# Mutating a minibinder against a DUF4440 domain-containing protein

The target was a DUF4440 domain-containing protein from Pseudomonadota.

Target sequence: MDELLAELTALESELHHPGRAFARPRLERLLHPEFHEVGRSGRRYAREVVIDFLASAAARPAVVASGHRLQPLADGWALLHYRSEEVAADGVRLNPALRCSLWARTGEGWQLYYHQGTPEAG

Starting binder: MTPEDFYDMDADERRRFIRRLAKADPRLAAQLQYIFDYFRGNPALFIKNPAVQKFMSRVQEQYDKLQ

The two are predicted to dock like this:
Amino acid sequence: MDELLAELTALESELHHPGRAFARPRLERLLHPEFHEVGRSGRRYAREVVIDFLASAAARPAVVASGHRLQPLADGWALLHYRSEEVAADGVRLNPALRCSLWARTGEGWQLYYHQGTPEAG
Amino acid sequence: MTPEDFYDMDADERRRFIRRLAKADPRLAAQLQYIFDYFRGNPALFIKNPAVQKFMSRVQEQYDKLQ
Repeated sequence: MDELLAELTALESELHHPGRAFARPRLERLLHPEFHEVGRSGRRYAREVVIDFLASAAARPAVVASGHRLQPLADGWALLHYRSEEVAADGVRLNPALRCSLWARTGEGWQLYYHQGTPEAG
Repeated sequence: MTPEDFYDMDADERRRFIRRLAKADPRLAAQLQYIFDYFRGNPALFIKNPAVQKFMSRVQEQYDKLQ
């Protein structure tokens, strides 16, 4: 559904907001209790490590995300696929990645269950 | 230690540093690993970021406790 795609894209984009520390309660609502991610580095990161980073005041690069595609799996489960790039201070686009986010609907609303970013091949 | 000092370590030095830090503060060590990995493809953001500089000061404080 176009509405679900828009909703999950908005939630995903909220997590990309540069230069703003998240309130920890908001992050705890958005990230499923069993959340983890595999980053472009190939490492797994636990939920608490990701929350600690997103709640920090560290400035993050602007992210341009595109090509969002929703893949519903079951009632209350969907994959959101998209491409991302970072934008440097001089406007240069860097570090393209293909991304997949597994979203789960719970009593807290939609929560991010799993995220994977893979460096895009040339 | 500055972000630049950490960035300029070779991979083995960074790995040893993080493993040693984890003996004192495993959550802080995991956070350092995440932050470095996050900014690796854009070293200017790691090196010149005031919040990363502050974070590295906190890392240094915990690392010094390993004496």

Nothing here was measured; every structure and outcome came from a computational prediction.

## 1. A30F+Q33D

Let's talk about A30F+Q33D. It hurt predicted binding, so the starting binder remained the baseline. Binder Gln33 had rested against target Arg43, whereas Asp33 formed a salt bridge with it and hydrogen-bonded to target Tyr45. Binder Asp37 lost those same bonds, suggesting that the neighboring carboxylates competed for partners. Binder Phe30, like the alanine, only grazed target Val49, though neither mutation was tested alone.

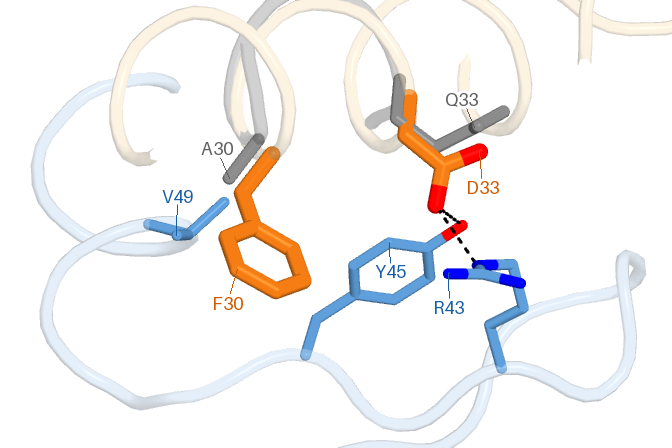
Q33D and A30F near target Arg43, Tyr45 and Val49, with old side chains gray, new ones orange and target residues blue. Each close-up shows one of several predicted models, with close polar atoms joined by dashes; the discussion ignores those that don't recur across predictions.

## 2. Y34L+F39R+N42F

The Y34L+F39R+N42F design showed sharply reduced predicted binding and was dropped. It could not be placed reliably on the target. In the baseline, binder Tyr34 hydrogen-bonded to target Glu37 and nestled among Tyr45, Val49, Val50 and Phe53. Binder Phe39 also met target Phe53, while the binder's loop residue Asn42 made only glancing contact. Losing both aromatic rings plausibly undermined the hydrophobic interface.

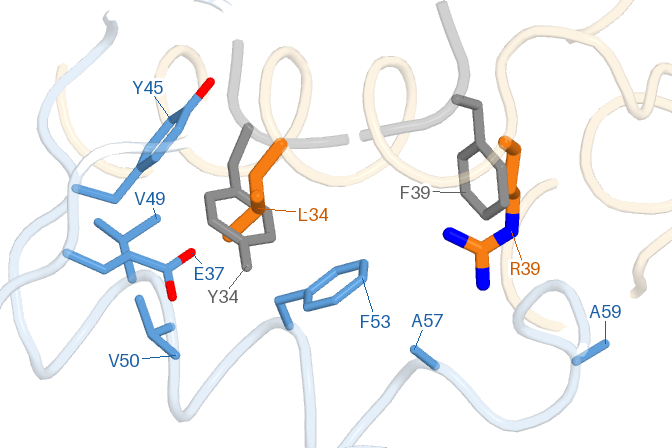
Y34L and F39R near target Glu37, Tyr45, Val49, Val50 and Phe53.

## 3. F39K

All told, F39K was predicted to bind far more weakly and was discarded. Binder Phe39, on helix 3, had lain against target Phe53; with lysine, no dependable binding mode emerged. A flexible, charged side chain was probably a poor substitute for a ring on that nonpolar surface.

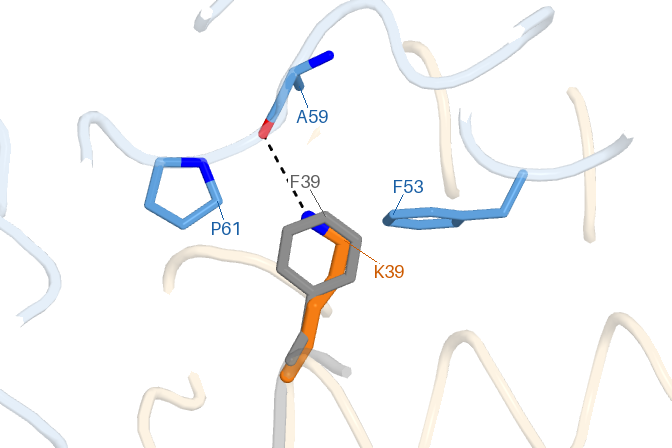
F39K near target Phe53, Ala59 and Pro61.

## 4. D5E+Q62E

Next, take D5E+Q62E. It left modelled binding about the same and was not kept. Binder positions 5 and 62, on helices 1 and 5, had no consistent target contact before or after.

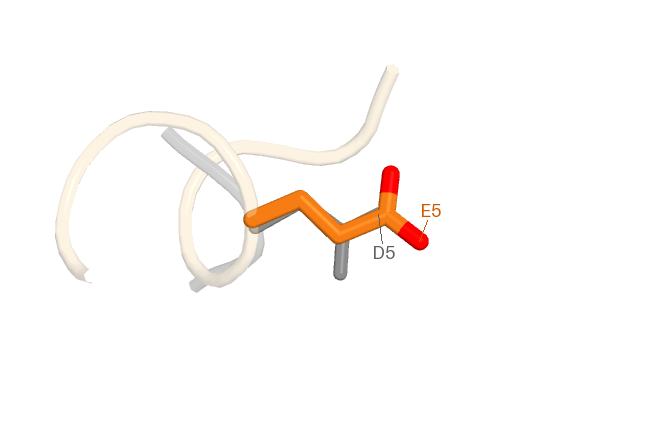
D5E, with no target residue near enough to draw.

## 5. A30E+R40M+N49T

The A30E+R40M+N49T design showed much weaker computed binding, and the baseline stood. Binder Ala30 had skimmed target Val49, binder Arg40 had sat near the similarly charged target Arg43, and binder Asn49 had hydrogen-bonded to the backbone of target Ala59. Putting a charge beside valine or disturbing that bond could have been costly, but without a trustworthy complex the cause stayed unclear.

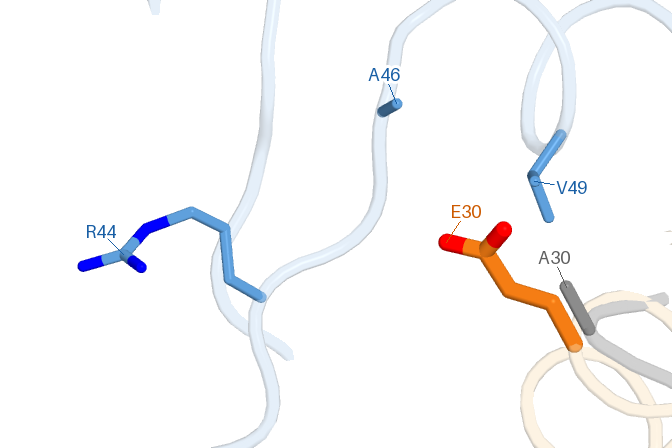
A30E near target Arg44, Ala46 and Val49.

## 6. Y34L+D37I+A51Y

Overall, Y34L+D37I+A51Y was expected to bind far more weakly and was set aside. No convincing arrangement on the target appeared. Leucine could not reproduce binder Tyr34's hydrogen bond, nor could isoleucine supply binder Asp37's polar links to target Arg43 and Tyr45. Tyrosine also added bulk where binder Ala51 had met target Ala58. Any of these might have contributed.

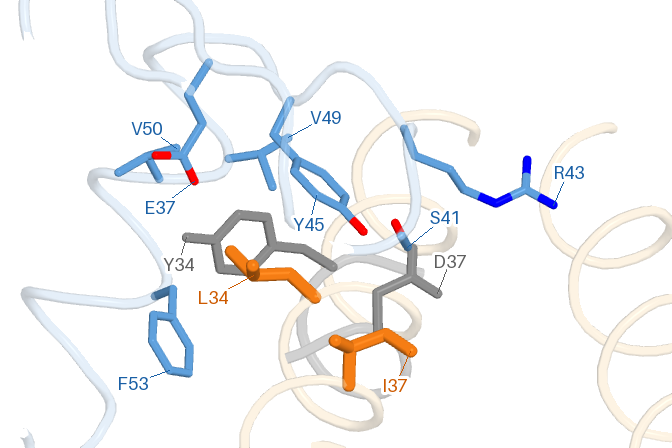
Y34L and D37I near target Glu37, Ser41, Arg43, Tyr45 and Phe53.

## 7. N42H+L45Q

Let's turn to N42H+L45Q. It helped predicted binding and became the baseline. Where binder Asn42 had only brushed the target, His42 lay against target Pro61, Ala88 and Leu94 and hydrogen-bonded to Glu86. Binder Gln45, on helix 4, kept leucine's contact with target Pro61, and a backbone bond to target Asn95 shifted from binder Gly41 to Arg40. Histidine's polar ring seemed suited to this mixed surface, although its effect was not isolated.

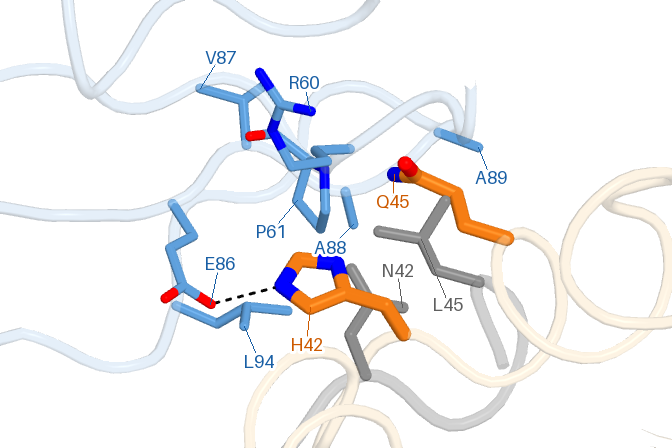
N42H and L45Q near target Pro61, Glu86, Ala88 and Leu94.

## 8. Y38Q

The Y38Q design showed improved binding in the prediction and was carried forward. Binder Tyr38, on helix 3, had touched target Phe53, Arg60 and Pro61, while Gln38 retained only Phe53. Nearby, binder Gln33 reached target Tyr45, and binder Asp37 traded some packing for a hydrogen bond to target Ser41. Glutamine's own contacts did not explain the gain; perhaps a slimmer side chain let the helix settle differently.

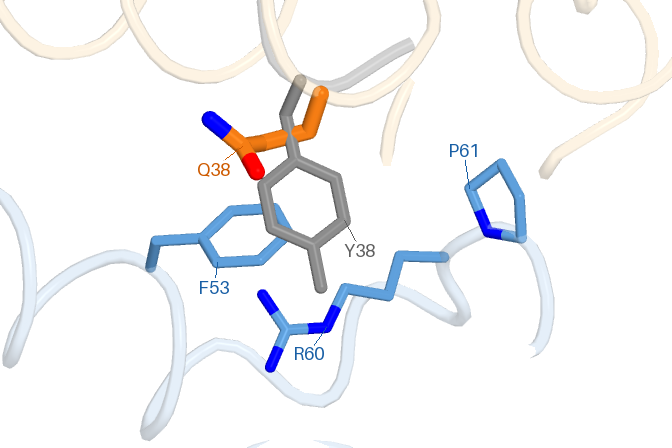
Y38Q near target Phe53, Arg60 and Pro61.

## 9. Q31R+D37T+Q38N

Taken together, Q31R+D37T+Q38N made predicted binding far weaker and was rejected. The binder's placement became uncertain. Previously, its Gln31 had hydrogen-bonded to target Asp52, its Asp37 had engaged target Ser41, Arg43 and Tyr45, and its Gln38 had met target Phe53. Removing the carboxylate at 37 was a plausible cause, but the other mutations could not be cleared.

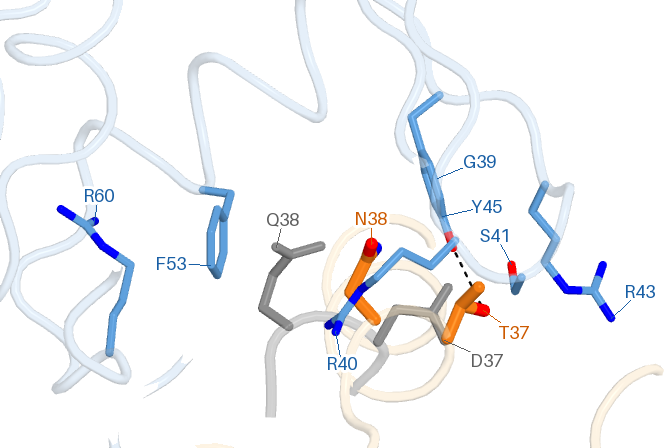
D37T and Q38N near target Ser41, Arg43, Tyr45 and Phe53.

## 10. D37E+R40E

Now consider D37E+R40E. It strengthened modelled binding, and both mutations joined the baseline. Binder Glu37 gave up aspartate's salt bridge to target Arg43 but kept the hydrogen bonds to Ser41 and Tyr45. Its longer side chain also reached target Gly39 and bonded to the backbone of target Arg40 and Ser41.

In the binder's loop, Glu40 replaced a positive charge near target Arg43 and formed a salt bridge with target Arg40. Extra reach, better charge matching or both may have helped.

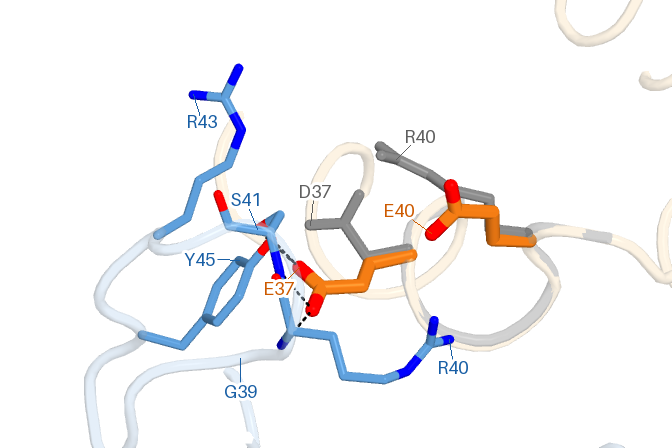
D37E and R40E near target Gly39, Arg40, Ser41, Arg43 and Tyr45.

## 11. R27E+E37K

The R27E+E37K design showed a large drop in predicted binding and went no further. It yielded no reliable complex. Binder Arg27, although near target Arg24, had formed salt bridges with target Glu48 and Asp52, which glutamate would probably repel. Lysine at binder position 37 could not accept glutamate's hydrogen bonds and brought positive charge toward the target's arginines. Either reversal might have sufficed.

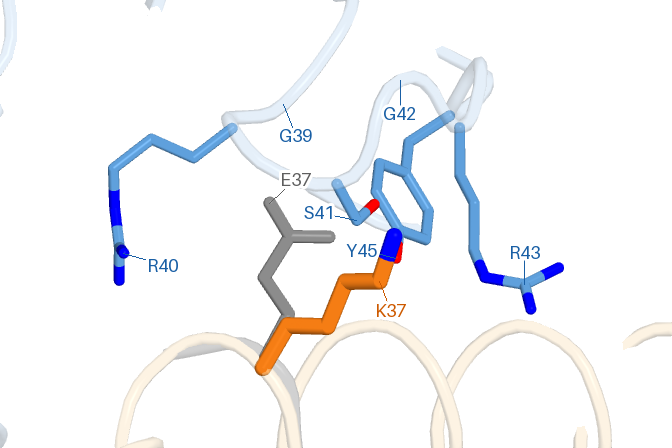
E37K laid onto the earlier design's pose, near target Arg40, Ser41, Arg43 and Tyr45.

## 12. E37L+Q38I+F39V

All told, E37L+Q38I+F39V was computed to bind far more weakly, leaving the baseline in place. Its docking was too uncertain to interpret. The mutations removed binder Glu37's hydrogen-bonding group and Phe39's ring, which had contacted target Phe53, Arg60 and Pro61. Adjacent beta-branched residues may also have destabilized helix 3.

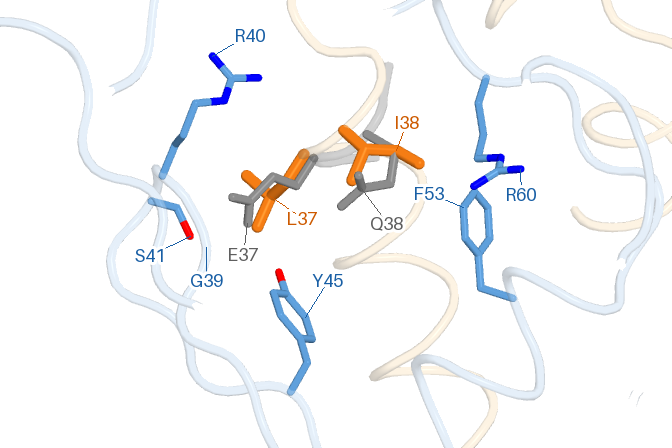
E37L and Q38I near target Ser41, Tyr45, Phe53 and Arg60.

## 13. P26E

Let's look at P26E. It made little difference to predicted binding and was not adopted. Neither proline nor glutamate at this spot on binder helix 3 engaged the target consistently.

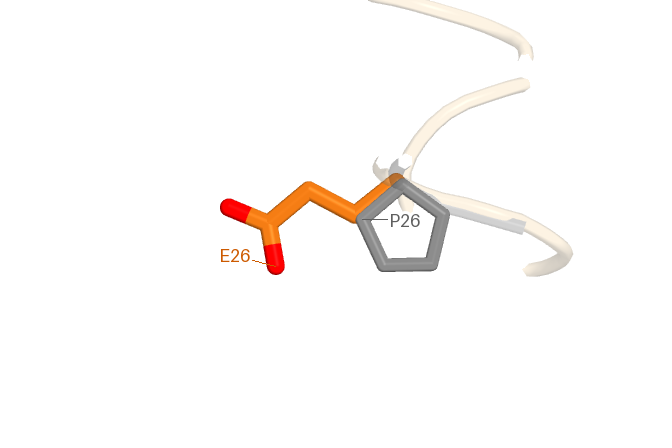
P26E, with no target residue within drawing range.

## 14. Q31V+Q62E

The Q31V+Q62E design showed essentially unchanged modelled binding, so the baseline held. Binder Val31 lost glutamine's hydrogen bond to target Asp52 but still touched that residue and added Val49. Binder Ala30 also settled against target Val49, while binder Phe39 slipped off target Phe53. These gains and losses may have cancelled. Binder position 62 again made no lasting contact.

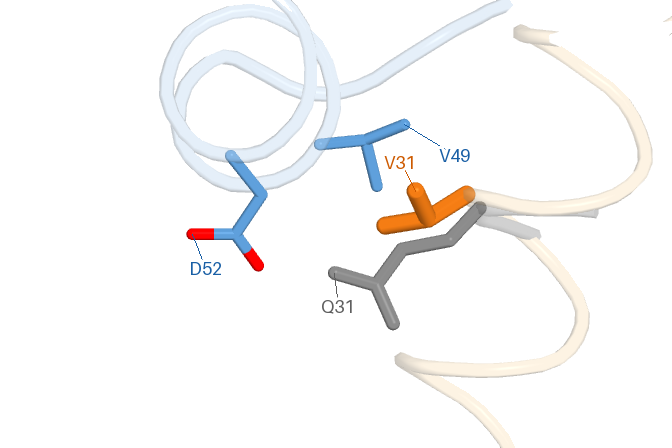
Q31V near target Val49 and Asp52.

## 15. Q31V+I35T+K54R

On balance, Q31V+I35T+K54R was predicted to bind more strongly and became the baseline. Binder Val31 and Ala30 again met target Val49, binder Thr35 touched target Phe53 as isoleucine had, and binder position 54 still lacked a steady partner. Binder Glu37 gained a backbone hydrogen bond to target Arg40, while binder Glu40 lost its salt bridge. Since Q31V had brought no gain alongside Q62E, its new companions probably mattered, but the contacts did not reveal how.

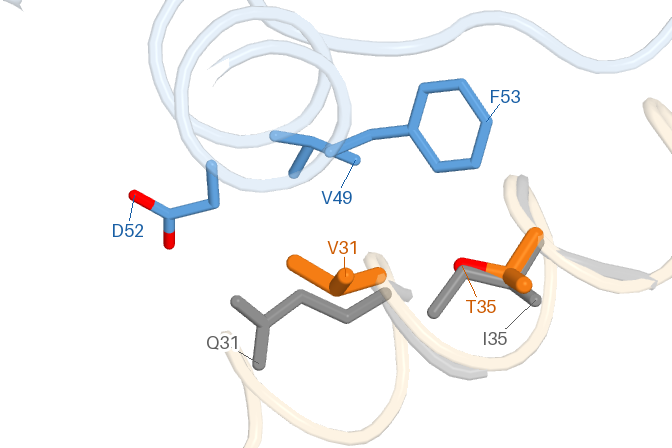
Q31V and I35T near target Val49, Asp52 and Phe53.

## 16. Q38M

Let's talk about Q38M. It hardly changed predicted binding, so glutamine stayed. Both side chains leaned on target Phe53, and the loss of binder Glu37's backbone bond to target Arg40 had no evident cost. Glutamine's amide therefore seemed dispensable here.

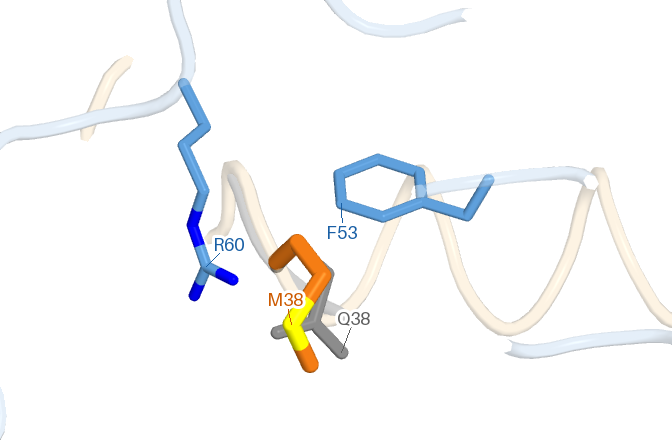
Q38M near target Phe53 and Arg60.

## 17. E40D+H42N

The E40D+H42N design showed reduced computed binding and was not retained. Binder Asp40 preserved the backbone bond to target Asn95. Binder Asn42 still hydrogen-bonded to target Glu86 but lacked histidine's close fit against Glu86 and Leu94. Binder Glu37 also lost some contact with target Gly39, Arg40 and Ser41. The smaller side chains probably seated the loop less snugly, though their effects could not be separated.

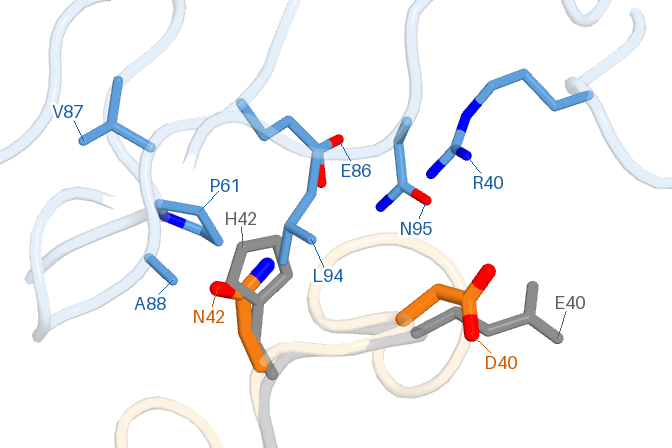
H42N and E40D near target Arg40, Pro61, Glu86, Leu94 and Asn95.

## What this target wants from a binder

The best was design 15, with far better predicted binding than the start and a confidently modelled interface. It carried Q31V+I35T+D37E+Y38Q+R40E+N42H+L45Q+K54R.

Final sequence: MTPEDFYDMDADERRRFIRRLAKADPRLAAVLQYTFEQFEGHPAQFIKNPAVQRFMSRVQEQYDKLQ

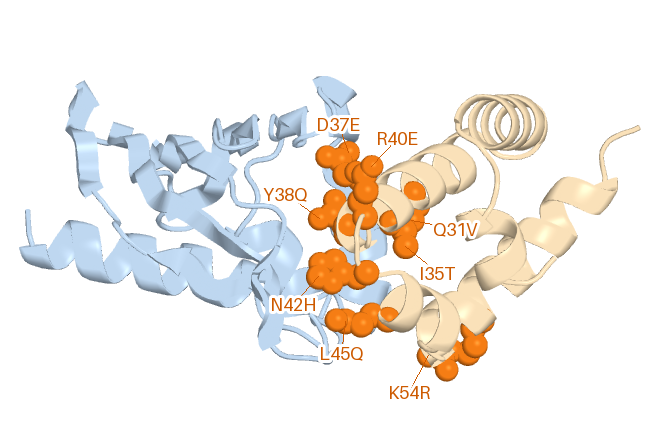
The whole final complex, with the target pale blue, the binder pale orange and side chains that differ from the start as orange spheres.

The predictions favored an interface built on binder helix 3, with aromatic residues at 34 and 39 against the hydrophobic surface around target Phe53. Phe39 had the clearest support, from a single mutation; Tyr34, which also hydrogen-bonded to target Glu37, was only replaced in combinations. At binder position 38, flexible glutamine or methionine was preferred to tyrosine.

Around that core, the favored binder had glutamate at 37 to hydrogen-bond with target Ser41, Tyr45 and the nearby backbone, glutamate at 40 near the target's arginines, and histidine at 42 against target Glu86 and Leu94. It also kept Arg27 opposite target Asp52. These preferences all rested on combined mutations.

The predictions argued against lysine at binder position 39 and against combinations that removed either aromatic anchor, stripped the carboxylate from 37 or put a potentially competing aspartate at 33. Mutations at binder positions 5, 26 and 62, which had no stable target contact, offered no predicted benefit.